The target is an SRPBCC domain-containing protein from Bacteroidota, possibly just one domain of it.

Target sequence: MKTRTLRQTASFTATPKEVYDLLMDSRKHGKLVGGKVTMSRKAGGKFNVFDGYCHGYNIQLVEGKKIVQAWHFAEDGWPEDHFSTCTFTFQKSATGTRLTFVQQGIPDHLVESLKGGWKQYYWEPMKLQLSRK

Starting antibody Fv, with heavy (HC) and light (LC) chains each numbered sequentially: VH: EVQLVESGGGLVQPGGSLRLSCAASGFIFNRGATHWVRQAPGKGLEWVAYIQAAHNYKSYADSVKGRFTISADTSKNTAYLQMNSLRAEDTAVYYCARRRQVDYFSNDDSSLDGLEYWGQGTLVTVSS VL: DIQMTQSPSSLSASVGDRVTITCRASQSIDDDLAWYQQKPGKAPKLLIYSASNLASGVPSRFSGSRSGTDFTLTISSLQPEDFATYYCQQYYTSPYTFGQGTKVEIK

Predicted structure:
Amino acid sequence: MKTRTLRQTASFTATPKEVYDLLMDSRKHGKLVGGKVTMSRKAGGKFNVFDGYCHGYNIQLVEGKKIVQAWHFAEDGWPEDHFSTCTFTFQKSATGTRLTFVQQGIPDHLVESLKGGWKQYYWEPMKLQLSRK
Amino acid sequence: EVQLVESGGGLVQPGGSLRLSCAASGFIFNRGATHWVRQAPGKGLEWVAYIQAAHNYKSYADSVKGRFTISADTSKNTAYLQMNSLRAEDTAVYYCARRRQVDYFSNDDSSLDGLEYWGQGTLVTVSS
Amino acid sequence: DIQMTQSPSSLSASVGDRVTITCRASQSIDDDLAWYQQKPGKAPKLLIYSASNLASGVPSRFSGSRSGTDFTLTISSLQPEDFATYYCQQYYTSPYTFGQGTKVEIK
Repeated sequence: MKTRTLRQTASFTATPKEVYDLLMDSRKHGKLVGGKVTMSRKAGGKFNVFDGYCHGYNIQLVEGKKIVQAWHFAEDGWPEDHFSTCTFTFQKSATGTRLTFVQQGIPDHLVESLKGGWKQYYWEPMKLQLSRK
Repeated sequence: EVQLVESGGGLVQPGGSLRLSCAASGFIFNRGATHWVRQAPGKGLEWVAYIQAAHNYKSYADSVKGRFTISADTSKNTAYLQMNSLRAEDTAVYYCARRRQVDYFSNDDSSLDGLEYWGQGTLVTVSS
Repeated sequence: DIQMTQSPSSLSASVGDRVTITCRASQSIDDDLAWYQQKPGKAPKLLIYSASNLASGVPSRFSGSRSGTDFTLTISSLQPEDFATYYCQQYYTSPYTFGQGTKVEIK
């Protein structure tokens, strides 16, 4: 199966820890995406997002700095035993946080859909929600 | 104002088909999932299915798998439950329900947990 | 599937009584449990979410608690409007199963 890598960046006016916690806290993450989220805060721990549309597990967690997770999307043509690797890197900036996001192993036909999905459900709502406080 | 309205219930013979609708208003329909919950006369609540319309993600109770199909039309803010191969045990009031929806522009800290909004239900009777 | 076992299936109580209803999950569901109240001919009403949080507009005489996989709904002083059937539901993973219900009747 052919796969591709997606790379995106985003900036937020919140601290790296606040951005990290938004993604790693089940309630905050659920509020962000508008669906049920169950998120372990432990390496090897499992997670579900969007009422089970996405699931996976944590590979590496460095609080406030880095999240590495295996992500499966319930889309046509995504094999049940295949996981992409999502890396979130948070760097302190003069005005808050710069996020670098890399997703490796995306089935080739889904790259544009996931690129749009990350912007629509994550980066844009995160920028708005975090800037309000 | 938030509202859920079921329709499409009625009397049908065993083996027959029926399509239920759940019209939603006051929601961003693509945020969260719409659930179907049924209640047989004199019995308890039974979760039936849901659809998360944004990703067309669906799940079903074992009792209805292969017979019921949930779908959505986001342009009409409506979820559907297509019920095929109906059996007497499918006789019930069918409710649609949704979690509280929090707009990401809102300062509302309310949980998105639990089914806060319910329709009034539509009766399906399967009788020979 | 996660089974939710409610007890008792029914109870009789007087106005002013303290009422306790329990719900046991067949496996861990964290705090992903809701309690609903239902009166005859009406849709269910959410009372408690996340095991212990009161839903909007629910009187403070209702409370929820968790001990492991055991969940408890308590009505501290039963009122006439509280005679109803109560259901727990887990929403940890689909299928999002309900308990079988507890009917609270006037003594």

All structures and binding effects here are model predictions, so experiments might show something different.

The first trial was HC L112E, in CDR-H3. The starting design had no reliable docked position, so the leucine had no assignable contacts. Predicted binding was weaker. The mutant's placement was just as uncertain, leaving no structural explanation, and the starting design remained the current lead.

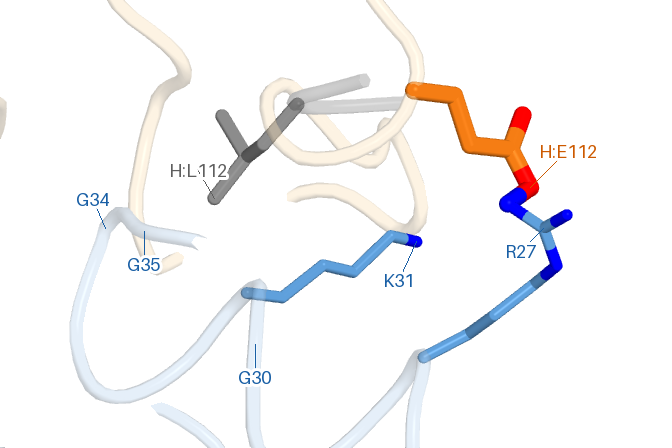
HC L112E near target R27, G30, K31, G34 and G35, with the old side chain gray, the new one orange and target residues blue. These views use one predicted model apiece and draw its polar contacts as dashes; the text follows the consensus of the predictions, so the two can differ.

Trial 2, HC Y104G, removed a CDR-H3 ring whose partners were likewise unknown. This variant was expected to be a weaker binder and was dropped. It did not dock convincingly either, so contacts could not account for the difference.

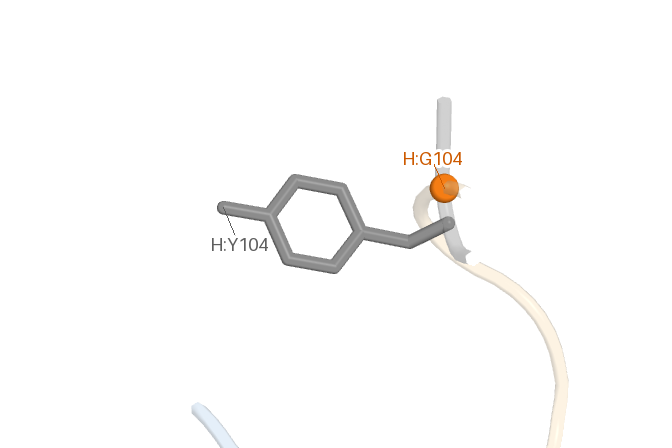
HC Y104G, with the old binder laid onto the new pose and no target residue close enough to draw.

Trial 3 made LC Y91D in CDR-L3, at another tyrosine with no established partner. Predicted binding was much stronger, and this became the current lead. The complex now had a well-defined arrangement, with LC D91 forming a salt bridge to target K36. Pairing with that loop lysine probably helped anchor the antibody.

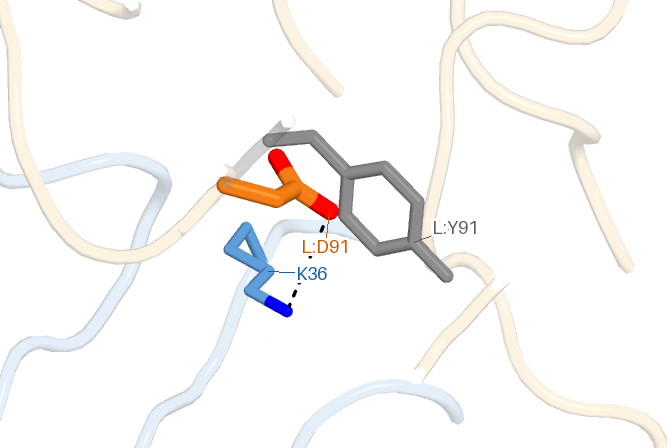
LC Y91D beside target K36.

Trial 4 combined HC G32R/N107H. The backbone of HC G32, in CDR-H1, had hydrogen-bonded to the backbone of target G34, while HC N107 only grazed target K31 and R132. The pair was predicted to destabilize the complex severely and was discarded. The antibody no longer had a dependable position. Arginine may have crowded the close backbone approach, but neither mutation was tested alone.

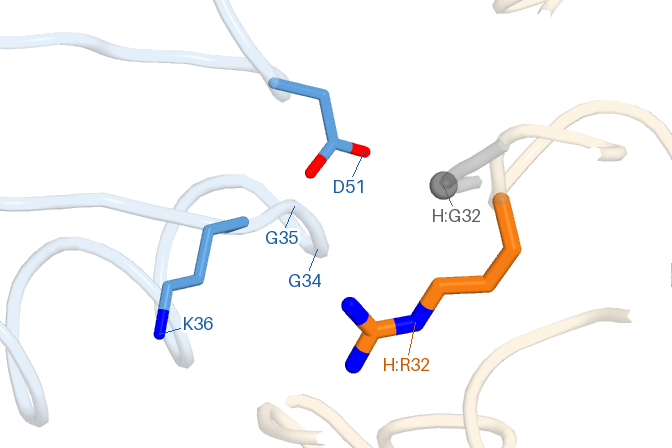
HC G32R with target G34, G35, K36 and D51.

In trial 5, HC Y104K replaced a tyrosine that lay against target P125 and L128 and hydrogen-bonded through its backbone to target R132. Predicted binding was much weaker, and the docking again became uncertain. A flexible, charged side chain was probably a poor substitute for a ring on this nonpolar helical patch, so the tyrosine stayed.

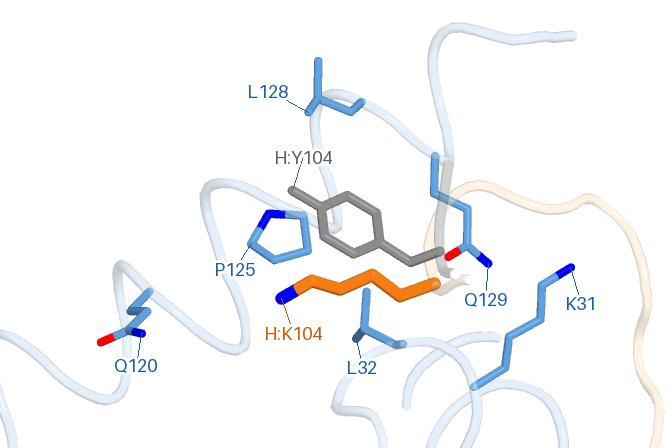
HC Y104K with target K31, L32, Q120, P125, L128 and Q129.

Trial 6 changed the neighbor with HC F105L. The phenylalanine had rested on target L128 and R132, with a backbone hydrogen bond to the latter. The mutant was expected to be a far stronger binder and became the current lead.

Leucine kept those contacts and added target Q129. HC Y104 traded target L128 for L32 and gained a backbone hydrogen bond to target Q129, while HC R31 left target G34 and hydrogen-bonded to the backbone of target L32. The smaller, still hydrophobic side chain may have let CDR-H3 settle more snugly against the helices.

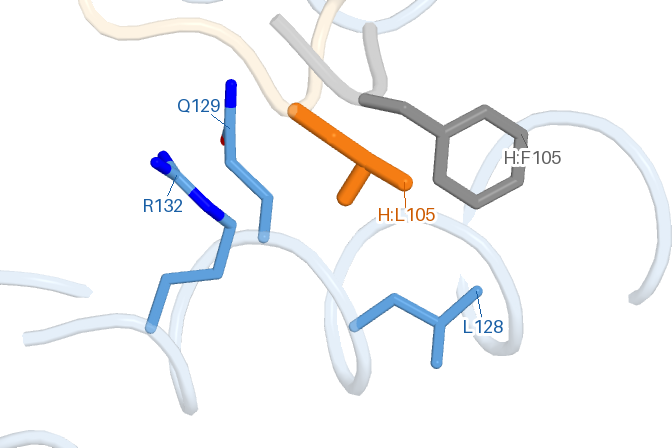
HC F105L with target L128, Q129 and R132.

Trial 7 paired HC Y50F/H55F in CDR-H2. HC Y50 had leaned on target D51 and hydrogen-bonded to its backbone, and HC H55 had sat against target F50, Y53 and Y121. Together the mutations were predicted to stabilize the complex, and both entered the current lead.

HC F50 still touched target D51 without the hydrogen bond, and LC Y96 gained one to that aspartate. HC F55 kept the same aromatic neighbors, which plausibly suited phenylalanine better than the more polar histidine. The credit could not be divided between the two mutations.

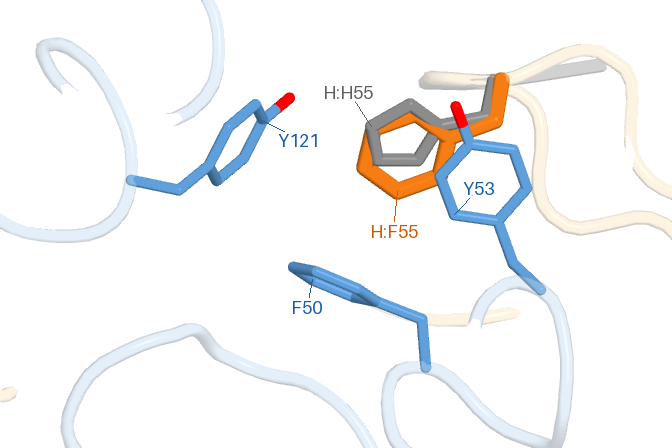
HC H55F among target F50, Y53 and Y121.

Trial 8 was HC R99H, in CDR-H3. The arginine had formed a salt bridge with target D51 while lying against the like-charged target K36. Predicted binding was weaker, so arginine was kept. Histidine only brushed target G34, and although HC Q52 picked up target F50, LC Y92 lost target T38. The salt bridge was probably worth more than any relief from repulsion.

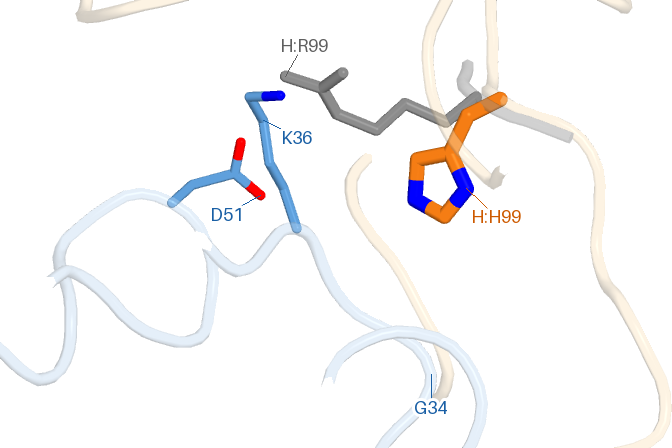
HC R99H with target G34, K36 and D51.

In trial 9, LC Y92I replaced the tyrosine resting on target T38, a strand residue. Predicted binding was about the same, and the current lead stood. Isoleucine made the same contact, suggesting that it did not require a ring.

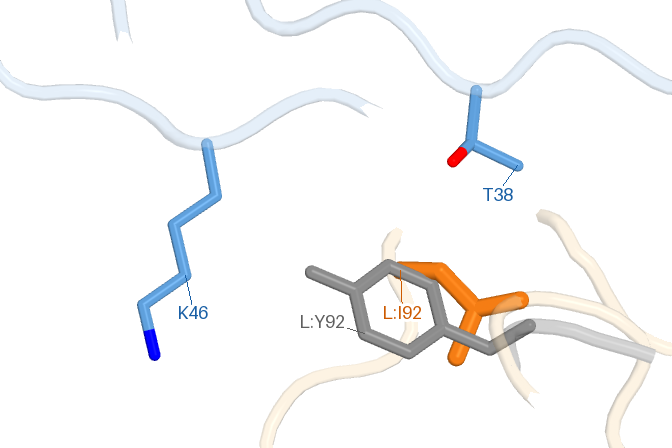
LC Y92I near target T38 and K46.

Trial 10, HC L112G, removed a side chain that covered target G30, G34 and G35. No real change in binding was predicted, and the mutation was not adopted. Glycine made no lasting contact, and the salt bridge from HC D109 to target K31 also disappeared. The leucine's packing apparently contributed little.

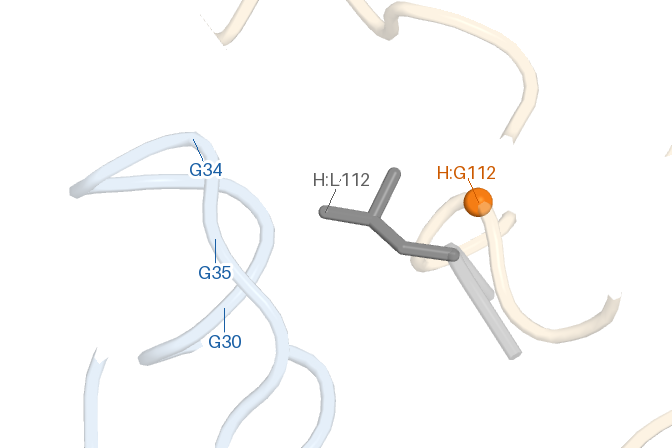
HC L112G with target G30, G34 and G35.

Trial 11 was HC D109P. The aspartate had formed salt bridges with target R27 and K31, plus a backbone hydrogen bond to target R27. The variant was expected to bind about equally well, leaving the current lead in place. Proline made no persistent contact, but LC S50 gained a hydrogen bond to target R27 and HC L112 reached target K36. These may have compensated, or the salt bridges may have been worth little.

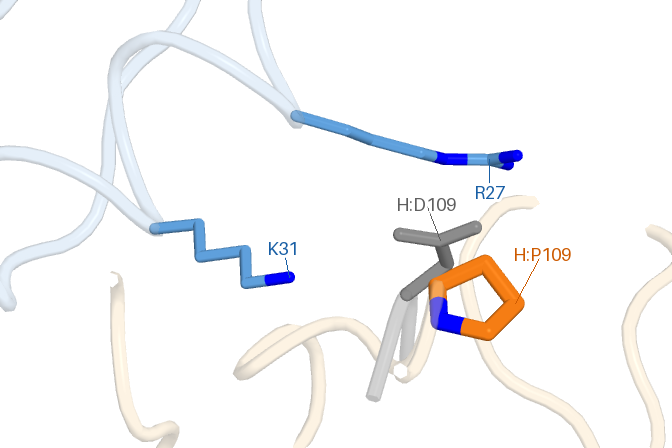
HC D109P with target R27 and K31.

Trial 12 combined HC L105T/LC Y96F. The leucine had contacted target L128, Q129 and R132, including the backbone hydrogen bond, and the tyrosine had hydrogen-bonded to target D51. The pair was predicted to destabilize the complex and was set aside. Threonine retained only target L128, and phenylalanine, lacking a hydroxyl, had no stable partner. Either loss could have been responsible.

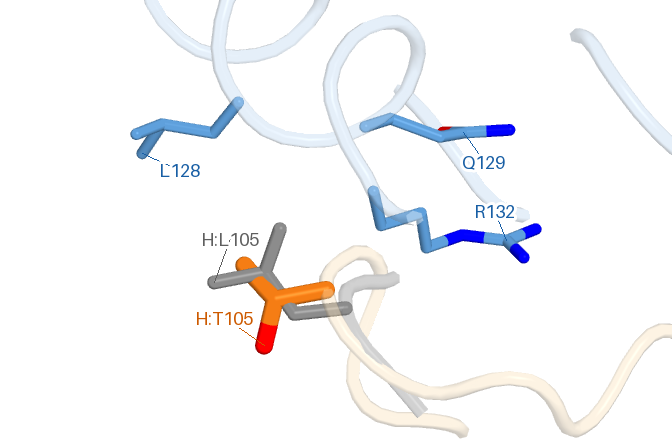
HC L105T with target L128, Q129 and R132.

Trial 13, LC D91Y, restored the original tyrosine in place of the aspartate paired with target K36. Predicted binding was weaker, so aspartate stayed. Tyrosine lay against the lysine and made a backbone hydrogen bond to it, but could not form a salt bridge. Like trial 3, this suggested that negative charge mattered more here than bulk.

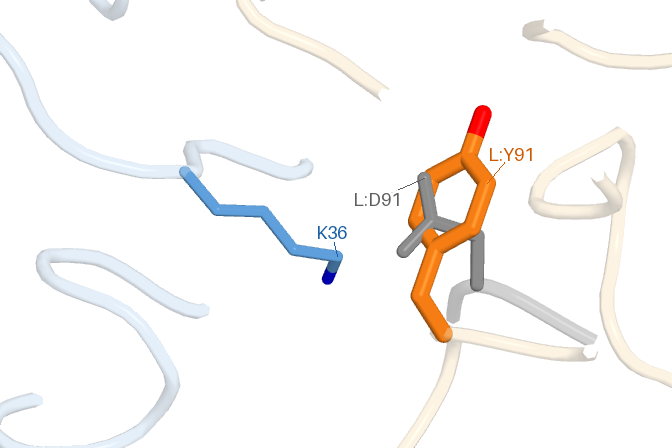
LC D91Y beside target K36.

Trial 14 made HC L105G/LC Y96W, again replacing the leucine on target L128, Q129 and R132 and the tyrosine bonded to target D51. This design was expected to be a much weaker binder and was dropped. Glycine had no sustained contact, and tryptophan lay against target K36 instead of bonding to D51. The larger setback than in trial 12 was consistent with losing more helix packing, though the tryptophan could also have contributed.

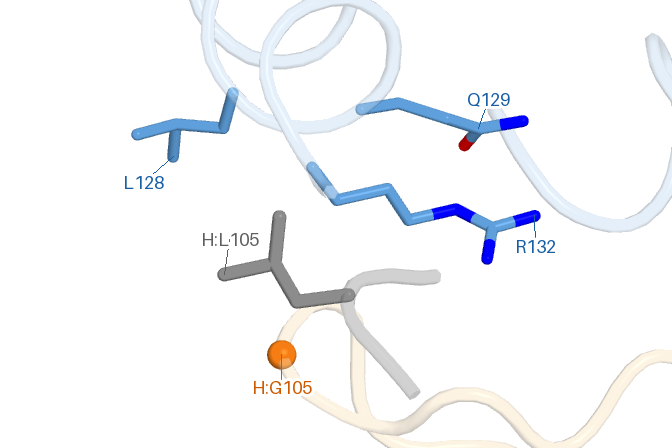
HC L105G with target L128, Q129 and R132.

In trial 15, HC Y104E replaced a tyrosine that by then sat against target K31, L32, P125 and Q129, with a backbone hydrogen bond to the glutamine. Predicted binding was weaker, and tyrosine was retained. Glutamate only skimmed those residues, and HC L105 lost target Q129. With glycine and lysine also disfavored, the site probably needed the ring's broad surface more than either charge.

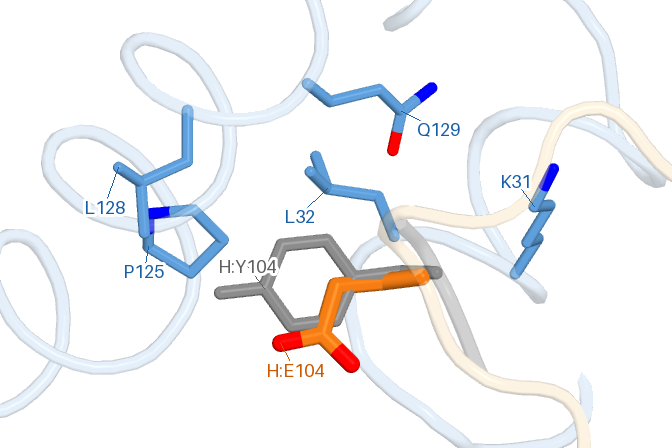
HC Y104E with target K31, L32, P125, L128 and Q129.

Trial 16 paired HC F50I/D103S. The phenylalanine had rested on target D51, and the aspartate had made only slight contact with target K31. Predicted binding was essentially unchanged, so neither was carried forward. Both replacements kept the same contacts, while HC Y57 lost its hydrogen bond to the backbone of target G52 with no evident net cost. Both positions seemed tolerant, at least in combination.

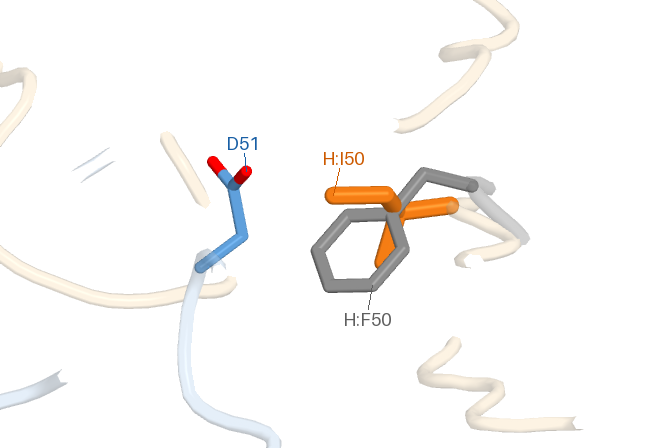
HC F50I beside target D51.

Trial 17, HC N107D, replaced an asparagine that hydrogen-bonded to target R132. The predicted stability of the complex hardly moved, and the current lead stood. Aspartate only grazed target K31 and R132, so the added charge apparently found no firm partner.

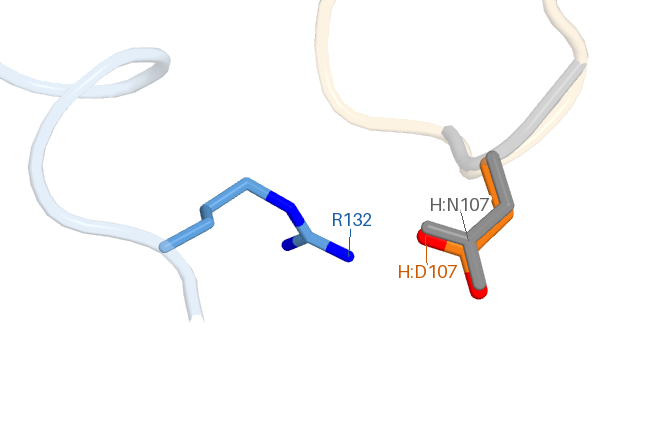
HC N107D near target R132.

The best design overall came from trial 7 and carried HC Y50F/F105L/H55F and LC Y91D. It was expected to be a far stronger binder than the start, with a confidently modelled interface.

Final sequence: VH: EVQLVESGGGLVQPGGSLRLSCAASGFIFNRGATHWVRQAPGKGLEWVAFIQAAFNYKSYADSVKGRFTISADTSKNTAYLQMNSLRAEDTAVYYCARRRQVDYLSNDDSSLDGLEYWGQGTLVTVSS VL: DIQMTQSPSSLSASVGDRVTITCRASQSIDDDLAWYQQKPGKAPKLLIYSASNLASGVPSRFSGSRSGTDFTLTISSLQPEDFATYYCQQDYTSPYTFGQGTKVEIK

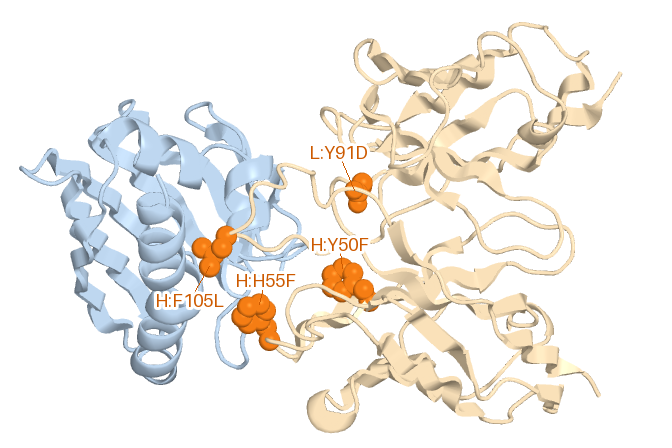
The final complex, with the target pale blue, the binder pale orange and the side chains that differ from the start as orange spheres.

The predictions favored complementary charges at the target's loops. LC D91 paired with target K36, joined by LC D32 and HC D113, while HC R99 and the hydroxyl of LC Y96 engaged target D51. Against the target helices, the preference was for tyrosine at HC 104 and a medium-sized hydrophobic side chain, leucine, at HC 105. Phenylalanine at HC 55 appeared to suit target F50, Y53 and Y121, although it was only tested alongside HC Y50F.

The predictions argued against charge or glycine at HC 104, histidine at HC 99, and giving up the acid at LC 91. Paired mutations also cautioned against bulk at HC 32, very small residues at HC 105, and losing the LC Y96 hydroxyl. LC 92 and HC 50, 103, 107, 109 and 112 each tolerated a substitution, but none of those swaps improved predicted binding over the current lead.